User: An asparagine near the end of the target's chain sits in a loop, held by both chains of an antibody Fv. The target is a MafI family immunity protein from Spirosomataceae, possibly just one domain of it.

Target sequence: MLQMIMNSLDTDIFDLIFKCSSLGLPEKDSNDARSYLENNERGLAFDTLLTQIYEYDILIDGDIYRQIEAIARELSINAEDYAFITKLIRPNTY

Starting Fv: VH: QVQLVESGGGLVKPGGSLRLSCAASGFTFSNSWMSWVRQAPGKGLEWVGRIKNKANGYTTDYAAPVKGRFTFSRDDSKNTLYLQMSSLKTEDTALYYCTTAELDEDEPRGYTTYWGQGTLVTVSS VL: DIQMTQSPSSLSASVGDRVTITCRASQSILDLLNWYQQKPGKAPKFLIYAASNLAGGVPSRFRGSGSGTDFTLTISSLQPEDFATYYCQQVFFLPLTFGQGTKVEIK

A model of the two together, with the target as the first chain:
Amino acid sequence: MLQMIMNSLDTDIFDLIFKCSSLGLPEKDSNDARSYLENNERGLAFDTLLTQIYEYDILIDGDIYRQIEAIARELSINAEDYAFITKLIRPNTY
Amino acid sequence: QVQLVESGGGLVKPGGSLRLSCAASGFTFSNSWMSWVRQAPGKGLEWVGRIKNKANGYTTDYAAPVKGRFTFSRDDSKNTLYLQMSSLKTEDTALYYCTTAELDEDEPRGYTTYWGQGTLVTVSS
Amino acid sequence: DIQMTQSPSSLSASVGDRVTITCRASQSILDLLNWYQQKPGKAPKFLIYAASNLAGGVPSRFRGSGSGTDFTLTISSLQPEDFATYYCQQVFFLPLTFGQGTKVEIK
């Protein structure tokens, strides 16, 4: 396996995938997102990840949402294209 | 009926250590995230931090003023939350509350919070 | 950190008055804001979650509103048992932060 040259954006997306997996995203979907990222498909990895956490109703907190916003800015993705994710945000108390 | 009862508060000198306990009943403690909130005499509420449940790896988050000096732990077999305090400072003087949240099964965004009555920690020369 | 600023710091009012307390967040917290009531010598009581939803057993004279950065707690007809200090709390980002409190005194 060729070693991927990681930049800060790739690291951020891998970290987000890890956090979503820890919140209950199925391993198949996590592996699919990682595979896209390993093949230099950052936009597809990110879009797939967001679609899958929505499909599986993976609840997130404000700190994860801030990561999503930061990655979206780096990818030049409009807020309206991921606004659906705000339905997953829950209080950081439980 | 949910109950949270804190204990272990007292008078301690700066630089000292103290261990607080919170005895819980009336809910499934092992599934709950537990938090500490403190209130200095005559002042407002300040979040101290939280400890997650076993399913979330018992991970902890601390407020900046206490990070590195306070350690949360829990014993699910005893339904007890602990706060180990070390390197205490006068600004740690406060009533310490144990708190938790319980999700409303019938309301997607609904929950309630439960609080103990607090245990007083006084840090003074 | 998200700073929560309450206004006013204290007020005096008569039984039957309409009381309004505001809470402002230093950045958007969506609607992830709690309100608490605390009487002297007692633990805080949970009043409102998600900015506008009454917790169980809370009288209907209490009302919460707002989203984003600006929030309001209103007591439509102040009762003697409403003498207390009121706190808002954001629950969007760690650390979870409270407003400094608003003391409501009954004349």

How is that asparagine held?

Model: Numbering each chain sequentially, it is target Asn92. It hydrogen-bonds to Arg50 of the heavy chain (HC) and to the CDR3 backbone of the light chain (LC). The site spans the target's Ile89 to Tyr94 tail and a helical patch bearing Gly62, Asp63 and Arg66. All structures and binding effects here are model predictions, so experiments could disagree.

User: Does asparagine in place of LC Phe92 make a better or worse binder?

Model: A worse one, by prediction. The ring rests against target Gly62 and Ile89. Asparagine loses that packing and the backbone bond to Gly62, and nearby contacts with target Arg66 lapse. A small polar group probably cannot fill this nonpolar space.

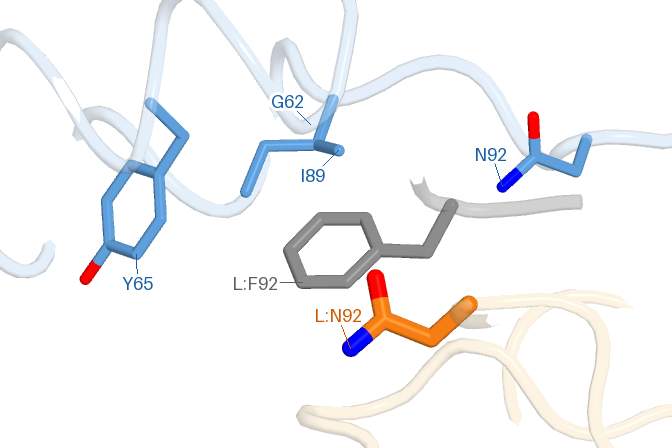
Asparagine in place of LC Phe92, near target Gly62, Ile89 and Asn92, with the old side chain gray, the new orange and the target blue. Throughout, dashed lines are the polar contacts of just the one model drawn; the text goes by what most predictions agree on, which may be fewer bonds.

User: Phenylalanine in place of HC Trp33, with alanine in place of HC Pro108: keep or toss?

Model: Either; predicted binding is comparable, so the baseline stays. The smaller ring in CDR1 still meets target Tyr94, and the CDR3 proline only grazes target Arg90 anyway.

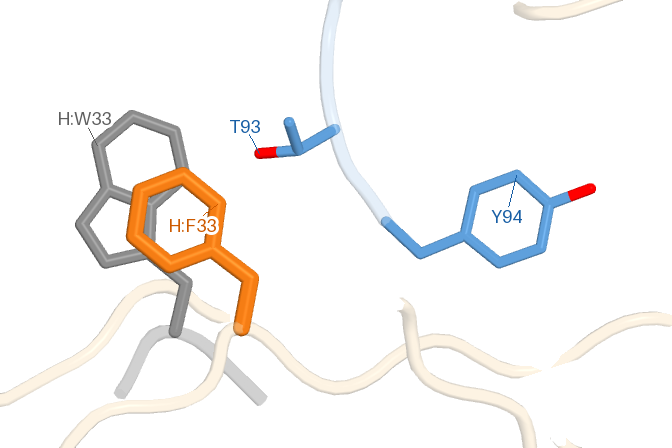
Phenylalanine in place of HC Trp33, beside target Thr93 and Tyr94.

User: Is leucine in place of LC Phe93 deleterious?

Model: No, it is predicted to be advantageous and becomes the baseline. Leucine covers the same target residues, Gly62, Asp63 and Arg66, while LC Phe92 now also reaches Arg66. A smaller side chain may sit more comfortably against the helix.

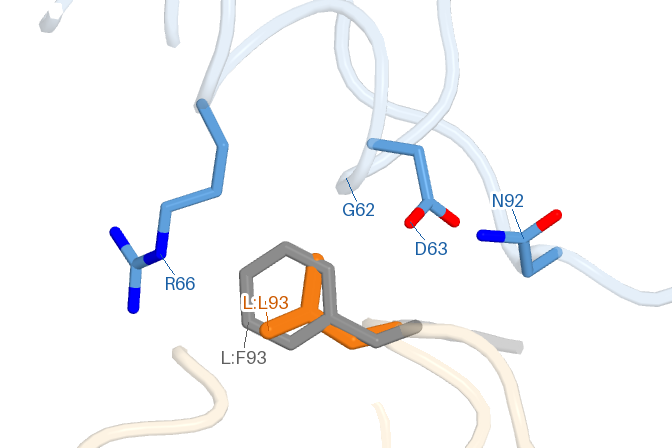
Leucine in place of LC Phe93, facing target Gly62, Asp63 and Arg66.

User: Is the variant with glutamate in place of LC Phe92 likely to gain or lose affinity?

Model: It is predicted to lose affinity. Glutamate forms a salt bridge with target Arg66, but gives up the ring's packing and the backbone bond to target Gly62, and the binder shifts position. Charge pairing apparently cannot replace that fit.

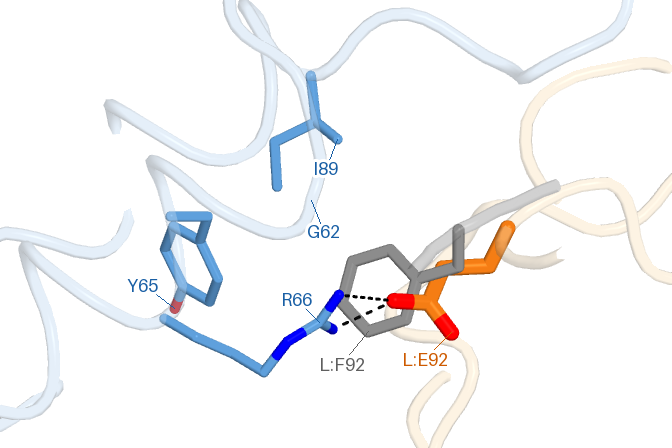
Glutamate in place of LC Phe92, near target Gly62, Arg66 and Ile89.

User: Is threonine in place of LC Val91 harmful or helpful?

Model: Roughly neutral in the predictions, so valine stays. Threonine, similar in shape, loses contact with target Thr93 but keeps the packing on Pro91 and the backbone bond to Asn92.

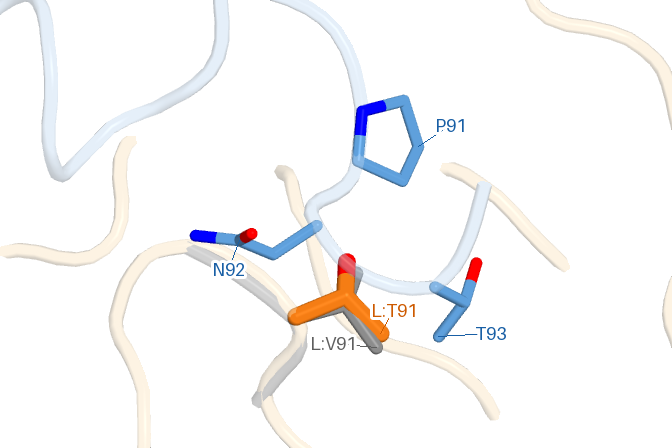
Threonine in place of LC Val91, beside target Pro91, Asn92 and Thr93.

User: Does tryptophan in place of HC Asn53 push affinity up or down?

Model: Neither direction, the predictions suggest, and the baseline stands. Neither residue at this CDR2 position steadily touches the target, so the added bulk seems to go unused.

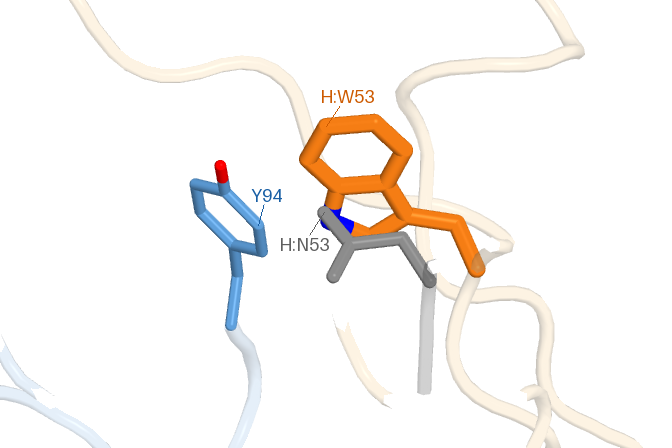
Tryptophan in place of HC Asn53, shown with target Tyr94.

User: Do arginine in place of HC Asn31 and valine in place of LC Leu93 make a better or worse binder?

Model: A far better one, as modelled, and both enter the baseline. The CDR1 asparagine brushes target Tyr94, whereas arginine finds no lasting contact. Valine retains leucine's contacts with target Gly62, Asp63 and Arg66. Its compactness may suit the helix, but the contacts neither explain the gain nor separate the mutations.

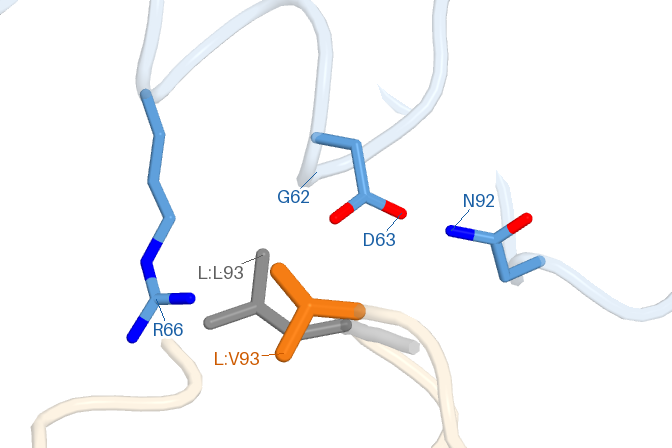
Valine in place of LC Leu93, facing target Gly62, Asp63 and Arg66.

User: Phenylalanine in place of HC Tyr111, with asparagine in place of LC Leu32: keep or toss?

Model: Toss; predicted binding worsens. Both original residues lie against target Pro91. Phenylalanine keeps that contact and adds target Tyr94, while asparagine only skims Ile89 to Pro91. Lost nonpolar cover over the proline is a plausible cause, though either mutation could contribute.

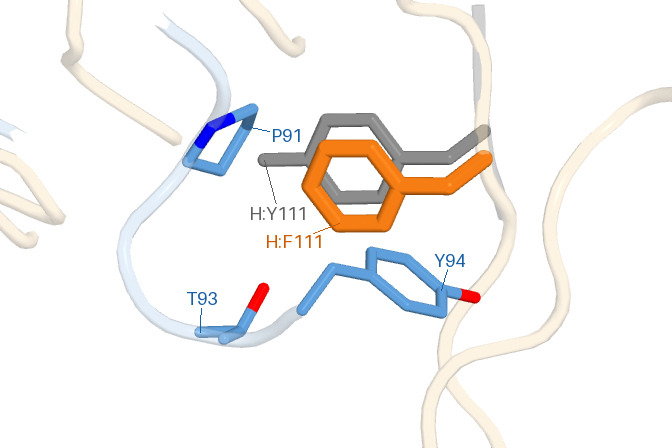
Phenylalanine in place of HC Tyr111, near target Pro91, Thr93 and Tyr94.

User: Is arginine in place of HC Ala101, with alanine in place of LC Val93, deleterious?

Model: Yes, the pair is predicted to be deleterious. Arginine, in CDR3, turns a glancing contact with target Thr93 into a hydrogen bond and packs against Tyr94. The new alanine hardly reaches the helix, and LC Phe92 loses its hold on target Ile89 and Asn92. Alanine may be too small, but its effect is not isolated.

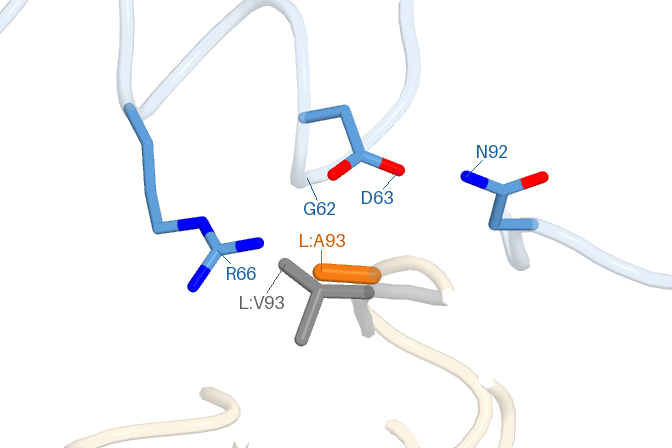
Alanine in place of LC Val93, near target Gly62, Asp63 and Arg66.

User: Is phenylalanine in place of LC Leu32 likely to gain or lose affinity?

Model: A gain is expected, and this variant becomes the baseline. From CDR1, leucine packs only against target Pro91, whereas the ring spans Ile89, Arg90 and Pro91. Its broad face probably buries more of the loop.

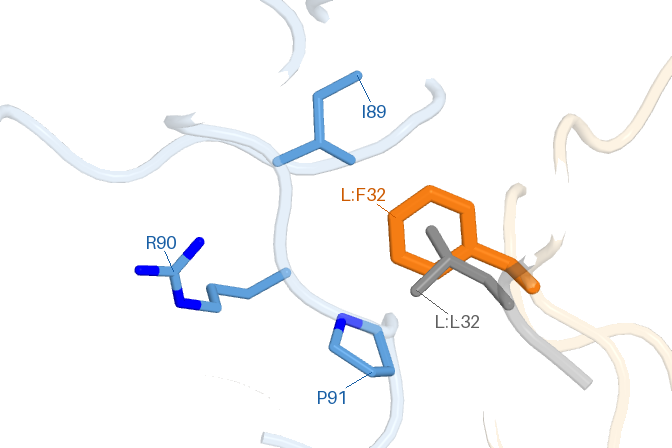
Phenylalanine in place of LC Leu32, against target Ile89, Arg90 and Pro91.

User: Is glutamine in place of HC Ala101, with tryptophan in place of LC Leu30, harmful or helpful?

Model: Harmful, by prediction. Glutamine hydrogen-bonds to target Thr93, and tryptophan trades leucine's faint touch on target Ile89 for packing against Tyr65 and Thr86. These added contacts do not explain the loss, and either mutation could be responsible.

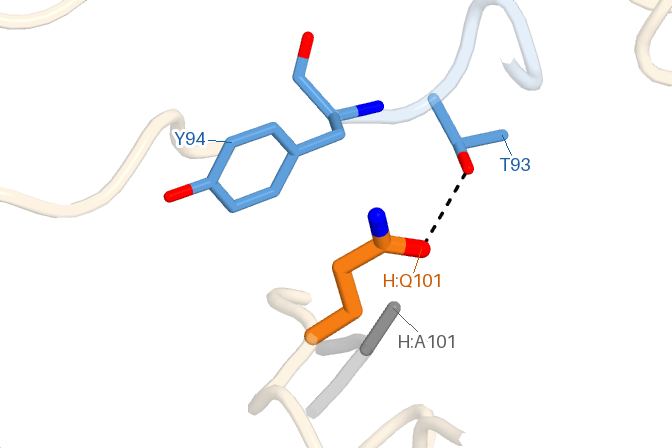
Glutamine in place of HC Ala101, beside target Thr93 and Tyr94.

User: Does valine in place of HC Arg31 push affinity up or down?

Model: Neither, as computed, so arginine stays. Neither side chain holds the target. The arginine therefore looks dispensable, hinting that LC Val93 matters more in their joint gain.

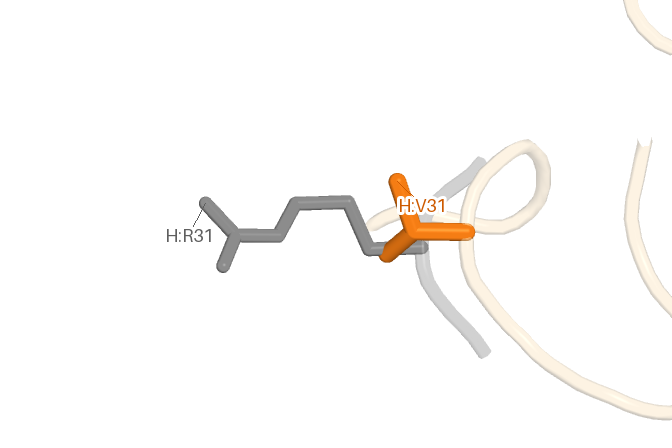
Valine in place of HC Arg31, with no target residue close enough to draw.

User: Do serine in place of HC Leu103 and isoleucine in place of LC Phe92 make a better or worse binder?

Model: A worse one, the predictions say. Serine, in CDR3, loses leucine's contact with target Tyr94. Isoleucine preserves the backbone bonds but not the packing on target Gly62 and Ile89. Both strip away nonpolar contact, so either could account for the drop.

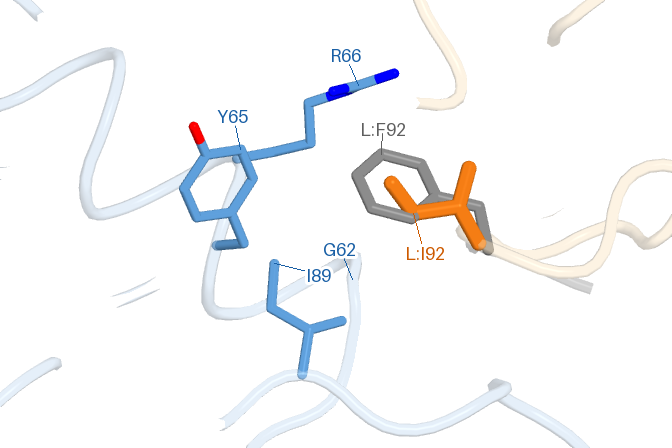
Isoleucine in place of LC Phe92, near target Gly62, Arg66 and Ile89.

User: Alanine in place of LC Ser28: keep or toss?

Model: Either; predicted binding is about the same, and serine remains. It only brushes target Arg66, so losing that touch presumably costs little.

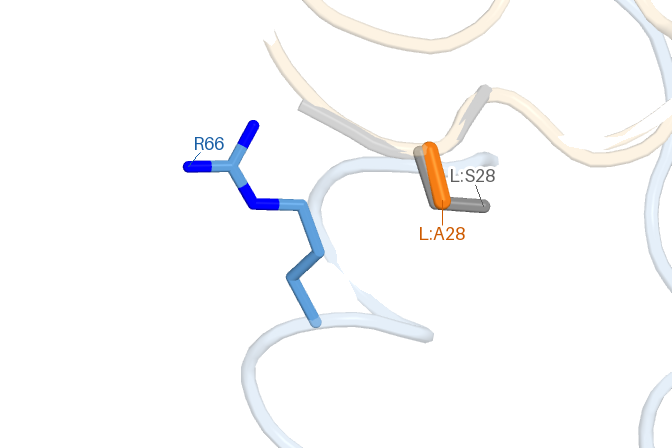
Alanine in place of LC Ser28, near target Arg66.

User: Is valine in place of LC Leu94 deleterious?

Model: No, it is modelled as neutral, leaving the baseline unchanged. The backbone bond to target Asp63 survives. Valine no longer packs against target Asn92, but LC Leu96 does, perhaps compensating.

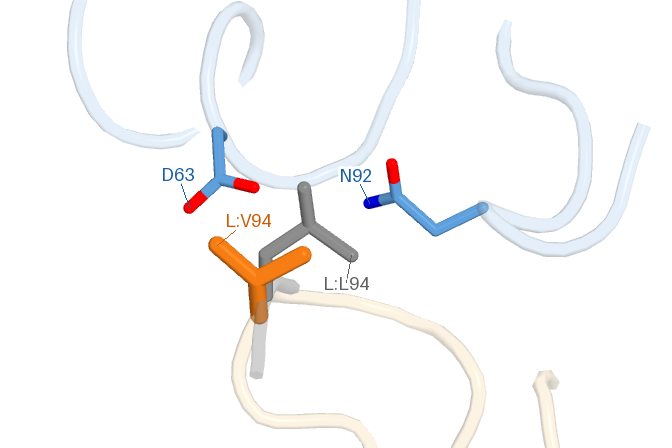
Valine in place of LC Leu94, beside target Asp63 and Asn92.

User: Is threonine in place of HC Ala101, with aspartate in place of LC Gln27, likely to gain or lose affinity?

Model: Likely neither; predicted affinity holds, and so does the baseline. Threonine gains a hydrogen bond to target Thr93, while the shorter aspartate loses glutamine's bond to target Arg66 despite its complementary charge. The effects may cancel, or both may be small.

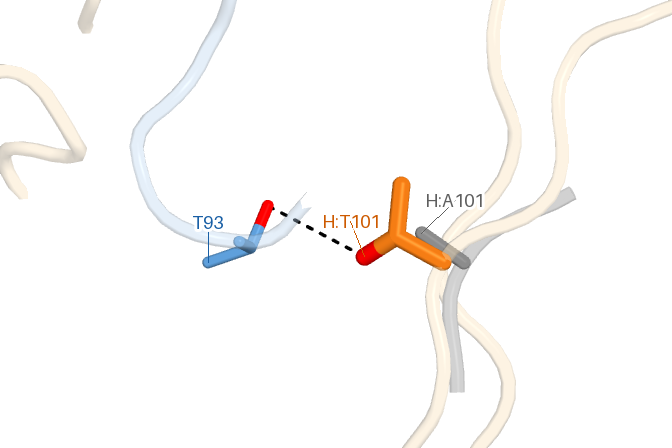
Threonine in place of HC Ala101, beside target Thr93.

User: Which design comes out best overall?

Model: The one carrying HC Arg31, LC Phe32 and LC Val93. It is predicted to bind far better than the starting Fv, with a confidently modelled interface.

Its sequence: VH: QVQLVESGGGLVKPGGSLRLSCAASGFTFSRSWMSWVRQAPGKGLEWVGRIKNKANGYTTDYAAPVKGRFTFSRDDSKNTLYLQMSSLKTEDTALYYCTTAELDEDEPRGYTTYWGQGTLVTVSS VL: DIQMTQSPSSLSASVGDRVTITCRASQSILDFLNWYQQKPGKAPKFLIYAASNLAGGVPSRFRGSGSGTDFTLTISSLQPEDFATYYCQQVFVLPLTFGQGTKVEIK

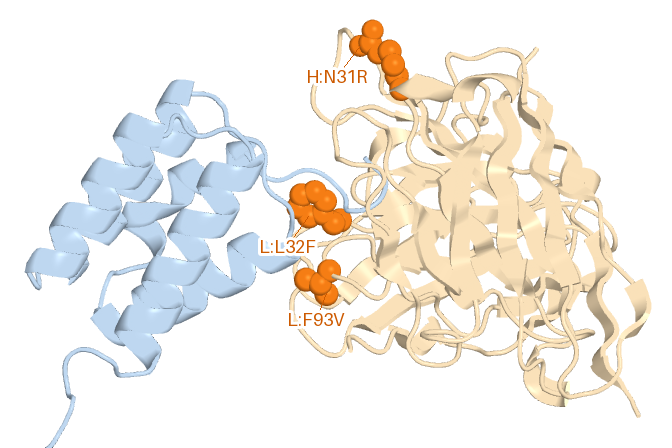
The final complex, with the target pale blue, the binder pale orange and side chains that differ from the start as orange spheres.

User: What does this target want from a binder?

Model: The predictions favor aromatic rings around the target's Ile89 to Pro91 stretch: LC Phe92 bridging Gly62 and Ile89, and LC Phe32 covering the loop. Against the target helix, they favor a compact, branched nonpolar side chain at LC position 93, with valine in the best design.

Target Asn92 is held by HC Arg50 and the LC CDR3 backbone, where position 91 accepts valine or threonine and position 94 leucine or valine. HC Tyr111 lies against target Pro91, and HC Trp33 and Leu103 against target Tyr94, though none of these HC residues is tested alone.

The predictions argue against polar or charged replacements for LC Phe92 and, less firmly because the mutations are paired, against asparagine at LC position 32 or alanine at 93. No variant adding a salt bridge to target Arg66 or a hydrogen bond to target Thr93 improves predicted binding, so close nonpolar fit looks like the better priority.